A leucine stands out at this site, a greasy side chain on a helix rich in charged residues. It belongs to the target, a sulfotransferase family protein from Actinomycetes.

Target sequence: MALVDRGSGLVLTAAPGTGSTALREAFLTRPGVVEVPAKGAELRTAREAGVDAKHGTVRELVGCGLLTADHGLRVVTTTRNPFDFYVAEYERTRTRWVLELRDPDSWVHTTPGALDGIVAALTLDFPVWLARAVGDPDGSRRINRGHVEEADVVLRMEHLEDDVRRLLGLDLPVPATNVTERERAYWRLYTVEGRRLVERTHAADLERFGYRF

Starting minibinder, 73 residues: MSYYDDDDDDDDDLEKELEGLLDDDELEELLSAVRELIKEYLEENGSTDSSSFSELKKKVRDLIDEFIERKRR

All structures and effects on binding described here were predicted by a model, not measured at the bench. Every edit was made in the binder.

## Round 1: Positions 18 and 61

Leu18Pro + Arg61Trp made the design less likely to bind, by the model, so the start remained the working design. Neither version was docked reliably, leaving no contacts to interpret, though proline would be expected to disturb helix 1.

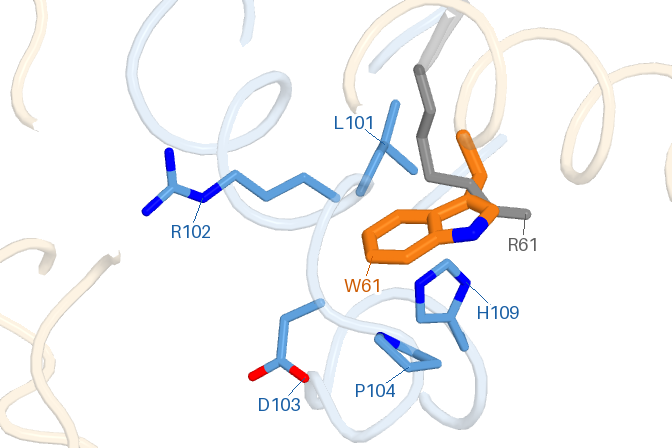
Arg61Trp near target Arg102, Pro104 and His109, with the old side chain gray, the new one orange and the target blue. Here and below, any dashes link polar atoms that lie close in one sampled model; a bond that most other predictions lack is treated as absent in the text.

## Round 2: Positions 12 and 64

With Asp12Ser + Ile64Met, computed binding went up, and this became the working design. A credible pose emerged. Ser12, in the binder's N-terminal loop, hydrogen-bonded to target Glu100, while Met64 on helix 3 lay against target Val98, Leu99 and Arg102. Serine may have relieved repulsion between acids, and flexible methionine may have fitted the nonpolar patch, but neither was tested alone.

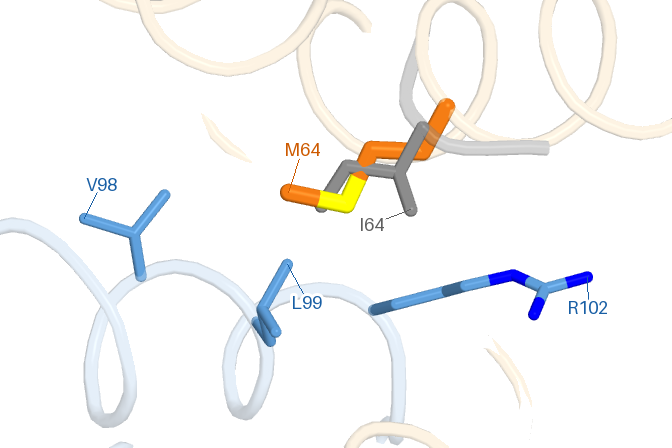
Ile64Met with target Val98, Leu99 and Arg102.

## Round 3: Positions 3 and 8

Tyr3Met + Asp8Thr left predicted affinity about level and was not kept. Both original loop residues had only grazed the target. The pose moved, and salt bridges to target Arg92 and Lys54 disappeared at no evident net cost.

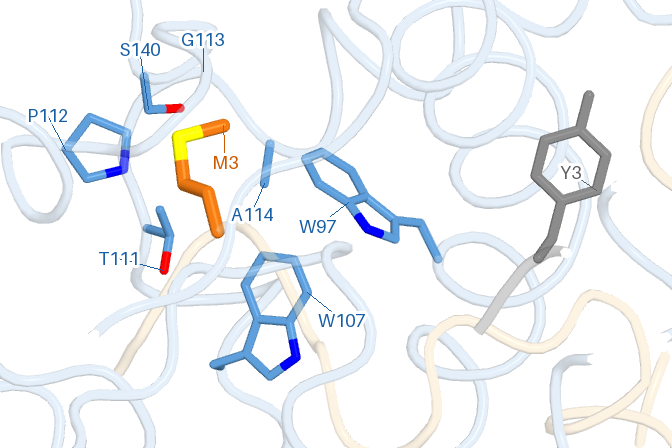
Tyr3Met near target Trp97 and Trp107, with the old binder superposed on the new pose.

## Round 4: Positions 5 and 64

Asp5Asn + Met64Gly was predicted to destabilize the complex and was dropped. The model could no longer place the binder with confidence. Asp5 had merely brushed target Gly19, so the likelier cause was glycine, which removes the side chain covering target Val98 and Leu99 and also weakens helices.

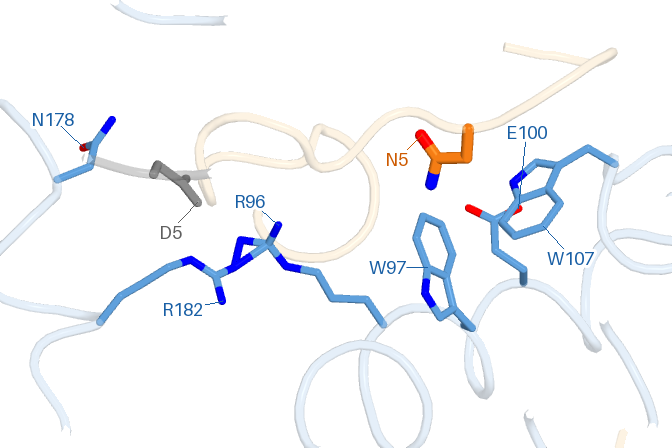
Asp5Asn superposed on the earlier pose, near target Arg96, Asn178 and Arg182.

## Round 5: Positions 9 and 18

Predicted affinity rose with Asp9Glu + Leu18Ile, and both edits were carried forward. Residue 9 exchanged its salt bridge to target Lys54 for a backbone hydrogen bond and reached target Arg92, which now paired with binder Asp11 instead of Asp6. Ile18 on helix 1 met target Leu99 as leucine had. The loop's rearrangement may explain the gain, though a better fit of isoleucine is also possible.

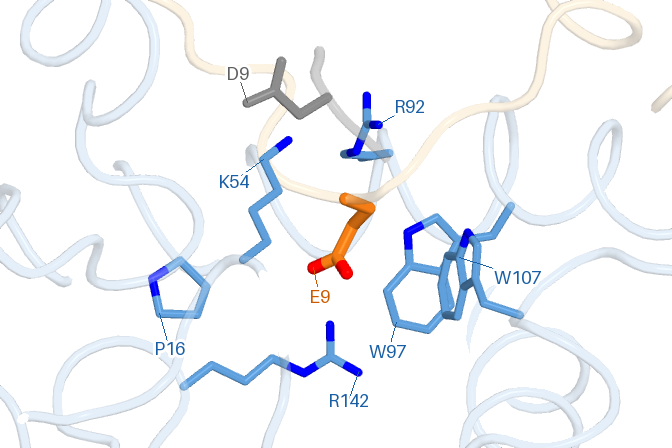
Asp9Glu with target Lys54, Arg92 and Trp107, the old binder overlaid on the new pose.

## Round 6: Positions 1 and 8

Met1Lys + Asp8Pro made little difference to computed binding, and the working design stood. Residue 1 moved from target Arg184 to Asn178. Pro8 rested on target Thr21, in place of Asp8's backbone hydrogen bond to target Lys54, apparently an even trade.

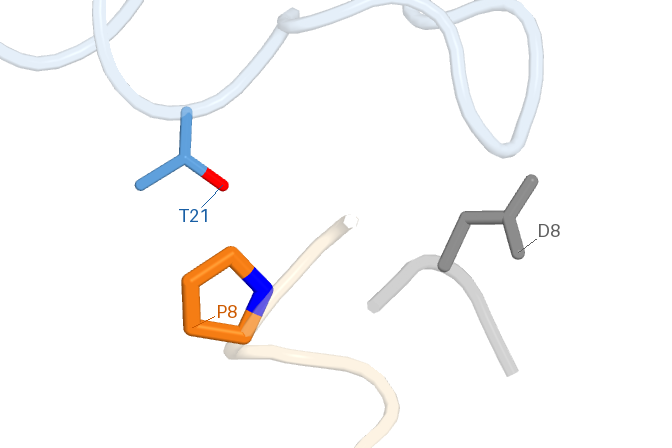
Asp8Pro beside target Thr21, with the old binder superposed on the new pose.

## Round 7: Positions 5 and 27

Computed binding went down with Asp5Gln + Leu27Trp, which was discarded. Asp5 had by now been forming salt bridges with target Arg80, Arg182 and Arg184, whereas neutral Gln5 only leaned on target Thr177. On helix 2, Trp27 still met target Leu99, but binder Phe53 lost target Val119. Either the missing charge or the added bulk could have been responsible.

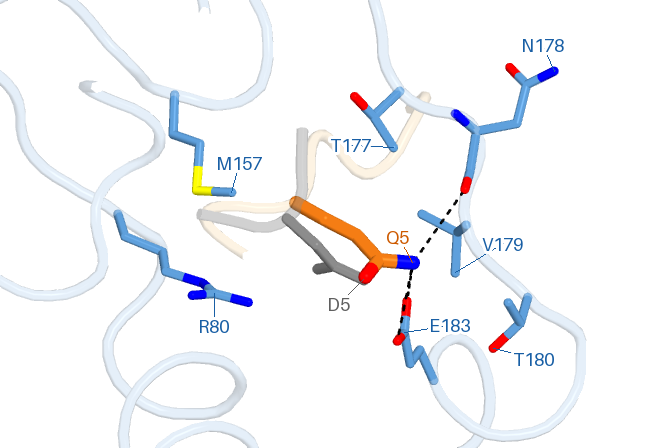
Asp5Gln near target Arg80, Thr177 and Asn178.

## Round 8: Positions 5 and 6

After Asp5Thr + Asp6Met, the design was about as likely to bind, by the model, and neither edit was retained. Thr5 had no stable partner. In a shifted pose, residue 6 gave up hydrogen bonds to target Ser20 and Thr21 to lie on target Trp107. Asp5's salt bridges therefore seemed dispensable, at least with new nonpolar packing available.

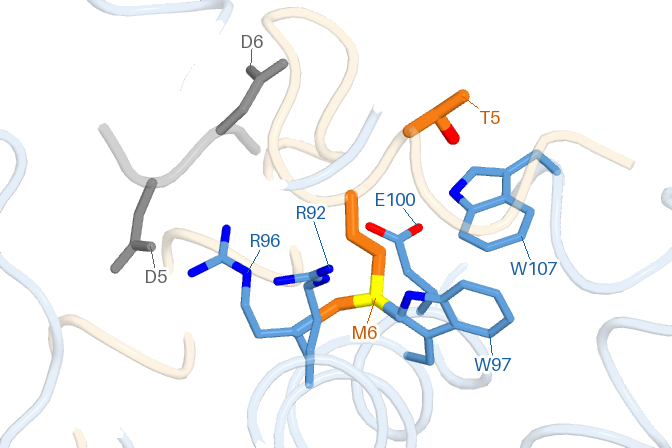
Asp5Thr + Asp6Met near target Arg92, Arg96 and Trp107, the old binder overlaid on the new pose.

## Round 9: Positions 35 and 64

Predicted affinity fell sharply with Arg35Ile + Met64Gln, and the pair was rejected. No reliable pose remained. Arg35 on helix 2 had packed against target Leu122, despite the like charge of target Arg94 nearby. Glutamine is close to methionine in size but polar, so, taken with round 4, this suggests that position 64 needs a hydrophobic side chain.

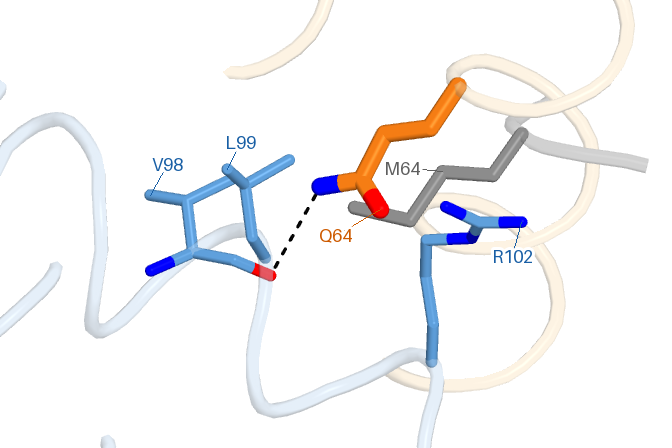
Met64Gln with target Val98, Leu99 and Arg102.

## Round 10: Positions 12 and 27

Ser12Asp + Leu27Tyr lowered computed binding and was set aside. The pose shifted, and Asp12 formed a salt bridge with target Arg96 but lost the hydrogen bonds to target Glu100. Tyr27 only skimmed target Leu99. The new ion pair apparently could not offset these and other losses.

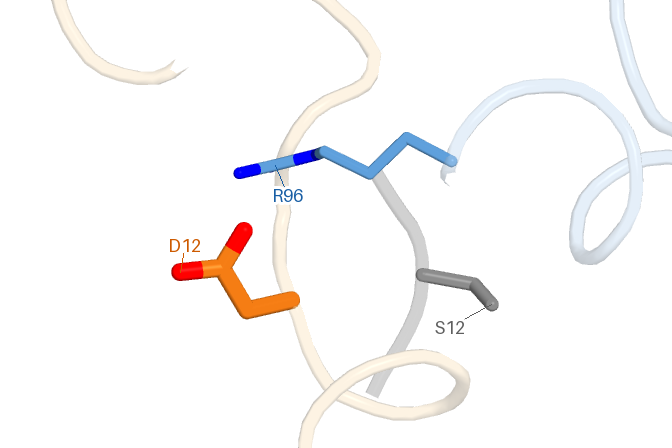
Ser12Asp beside target Arg96, with the old binder superposed on the new pose.

## Round 11: Positions 17 and 31

Glu17Asp + Leu31Lys made the design far less likely to bind, by the model, and went no further. The docking became uncertain. Glu17 on helix 1 had paired with target Arg102, and Leu31 on helix 2 had sat against target Thr95 and Val98. Putting a charge into that packing was plausibly the greater problem, though aspartate's shorter reach may have contributed.

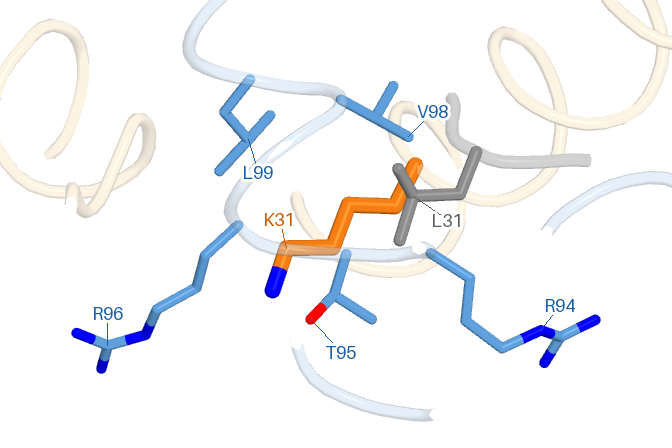
Leu31Lys superposed on the earlier pose, near target Thr95, Val98 and Leu99.

## Round 12: Positions 10 and 38

The model predicted that Asp10Pro + Ile38Tyr would destabilize the complex, so the working design was unchanged. Again there was no trustworthy pose. Asp10 had made only glancing contacts, while Ile38 on helix 2 had rested on target Val119. Tyrosine may have been too large there, or proline may have constrained the loop.

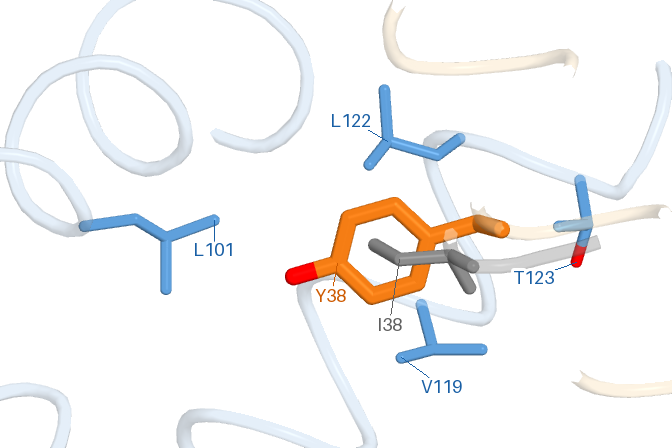
Ile38Tyr with target Val119, Leu122 and Thr123.

## Round 13: Positions 19 and 27

With Glu19Lys + Leu27Lys, predicted affinity fell, and both edits were dropped. Reversing the charge on helix 1 removed a salt bridge to target Arg96, and Lys27 scarcely reached target Leu99 in the altered pose. Lysines probably suit neither an arginine neighbour nor a greasy one.

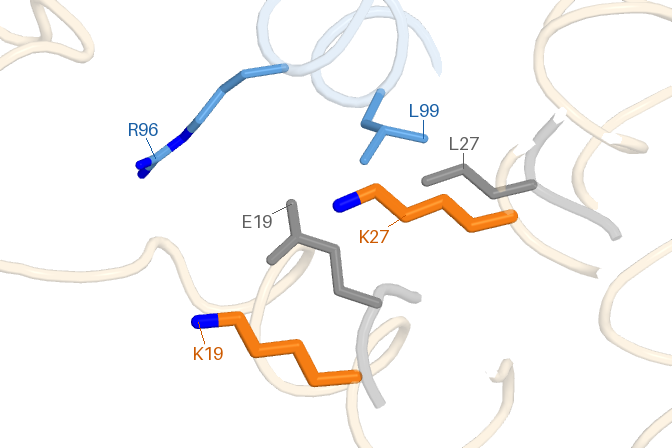
Glu19Lys + Leu27Lys with target Arg96 and Leu99.

## Round 14: Positions 35 and 57

Arg35Ser + Lys57Gln sent computed binding down and was not adopted. Ser35 hardly reached target Leu122. Gln57 on helix 3 preserved the hydrogen bond to target His109 but lost target Leu115. The long aliphatic stems of arginine and lysine may have been supplying useful packing.

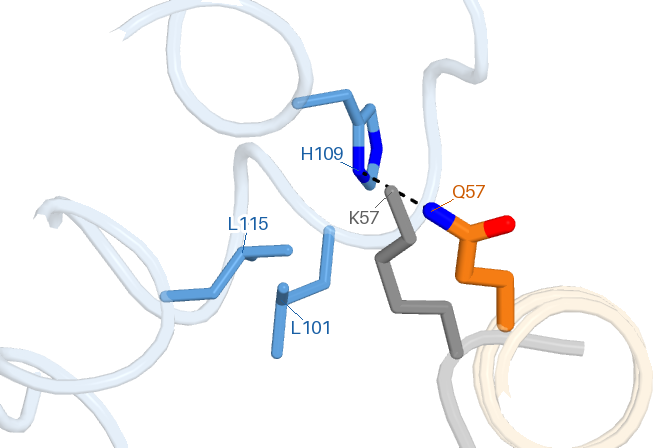
Lys57Gln with target Leu101, His109 and Leu115.

## Round 15: Positions 1 and 11

Met1Ser + Asp11Leu was predicted to stabilize the complex and entered the working design. Asp11 had bridged to target Arg92 and Arg96, but sat close to the negative charge of target Glu100. Leu11 packed against Arg96 and Glu100 instead, while Ser1 let go of target Arg184. Trading repulsion for packing may have outweighed the lost salt bridges.

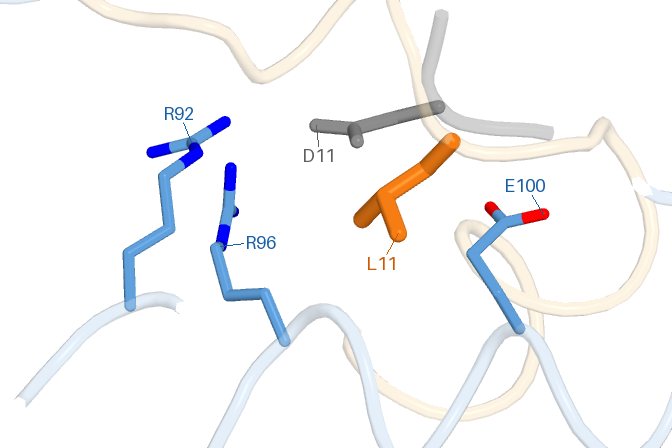
Asp11Leu with target Arg92, Arg96 and Glu100.

## Round 16: Positions 6 and 7

Asp6Ser + Asp7Asn reduced predicted affinity and was discarded. Asp6 had hydrogen-bonded to target Thr21, and Asp7 had formed a salt bridge with target Arg92. Their neutral replacements made only faint contact, suggesting that this arginine-rich region prefers some negative charge in the loop.

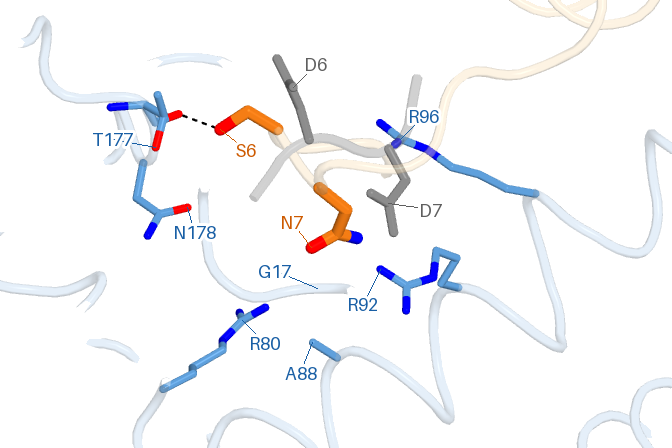
Asp6Ser + Asp7Asn near target Arg80, Arg92 and Arg96.

## Round 17: Positions 1 and 68

Computed binding went up with Ser1Met + Ile68Val, and both were kept. The local contacts do not explain why: residue 1 had no steady partner either way, and Val68 on helix 3 touched target Arg102 less than isoleucine had. Elsewhere, binder Asp6 gained salt bridges to target Arg80 and Arg92, as did binder Glu9 to target Arg141.

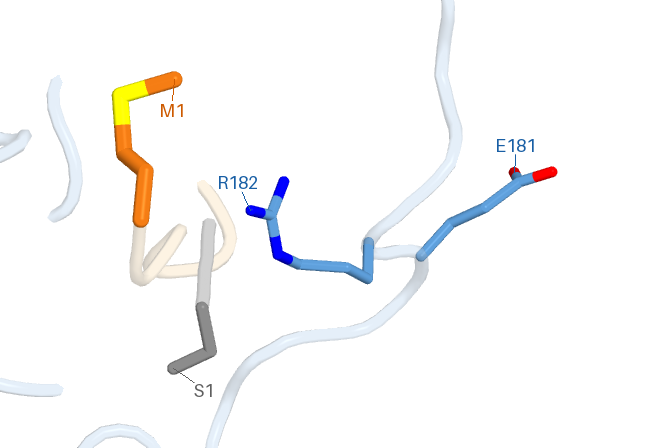
Ser1Met near target Glu181 and Arg182.

## What the predictions favor

The round 17 design was the best overall, far more likely to bind than the start, by the model, and its interface was confidently predicted. It carried Asp9Glu + Asp11Leu + Asp12Ser + Leu18Ile + Ile64Met + Ile68Val.

Final sequence: MSYYDDDDEDLSDLEKEIEGLLDDDELEELLSAVRELIKEYLEENGSTDSSSFSELKKKVRDLMDEFVERKRR

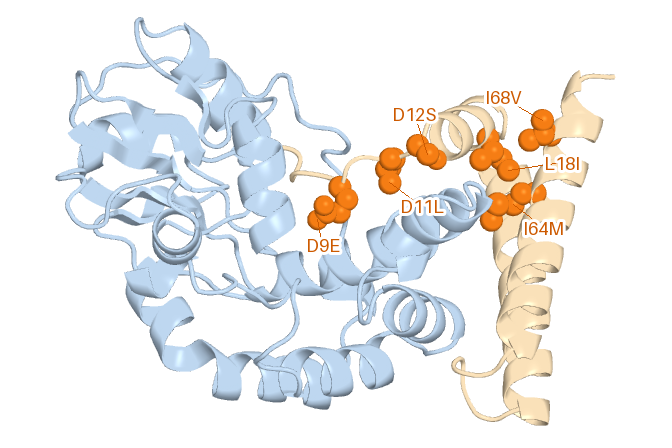
The final complex, with the target pale blue, the binder pale orange and side chains that differ from the start as orange spheres.

Because edits came in pairs, preferences at single positions remain inferences. The predictions favor aliphatic packing over target Val98 and Leu99, supplied by binder Ile18, Leu27, Leu31 and Met64. They also favor extending that surface across target Leu115, Val119 and Leu122, with binder Ile38 and the long side chains of Arg35 and Lys57.

Around this core, they favor acids facing the target's arginines: binder Glu17 and Asp65 at Arg102, Glu19 at Arg96, and an acidic loop near Arg80, Arg92 and Arg141, whose exact pairings can vary. Beside target Glu100, they prefer uncharged residues, here binder Leu11 and Ser12. The things to avoid appear to be glycine, polar or charged residues in the binder's hydrophobic patch, bulky aromatics at 27 or 38, and a positive charge facing target Arg96.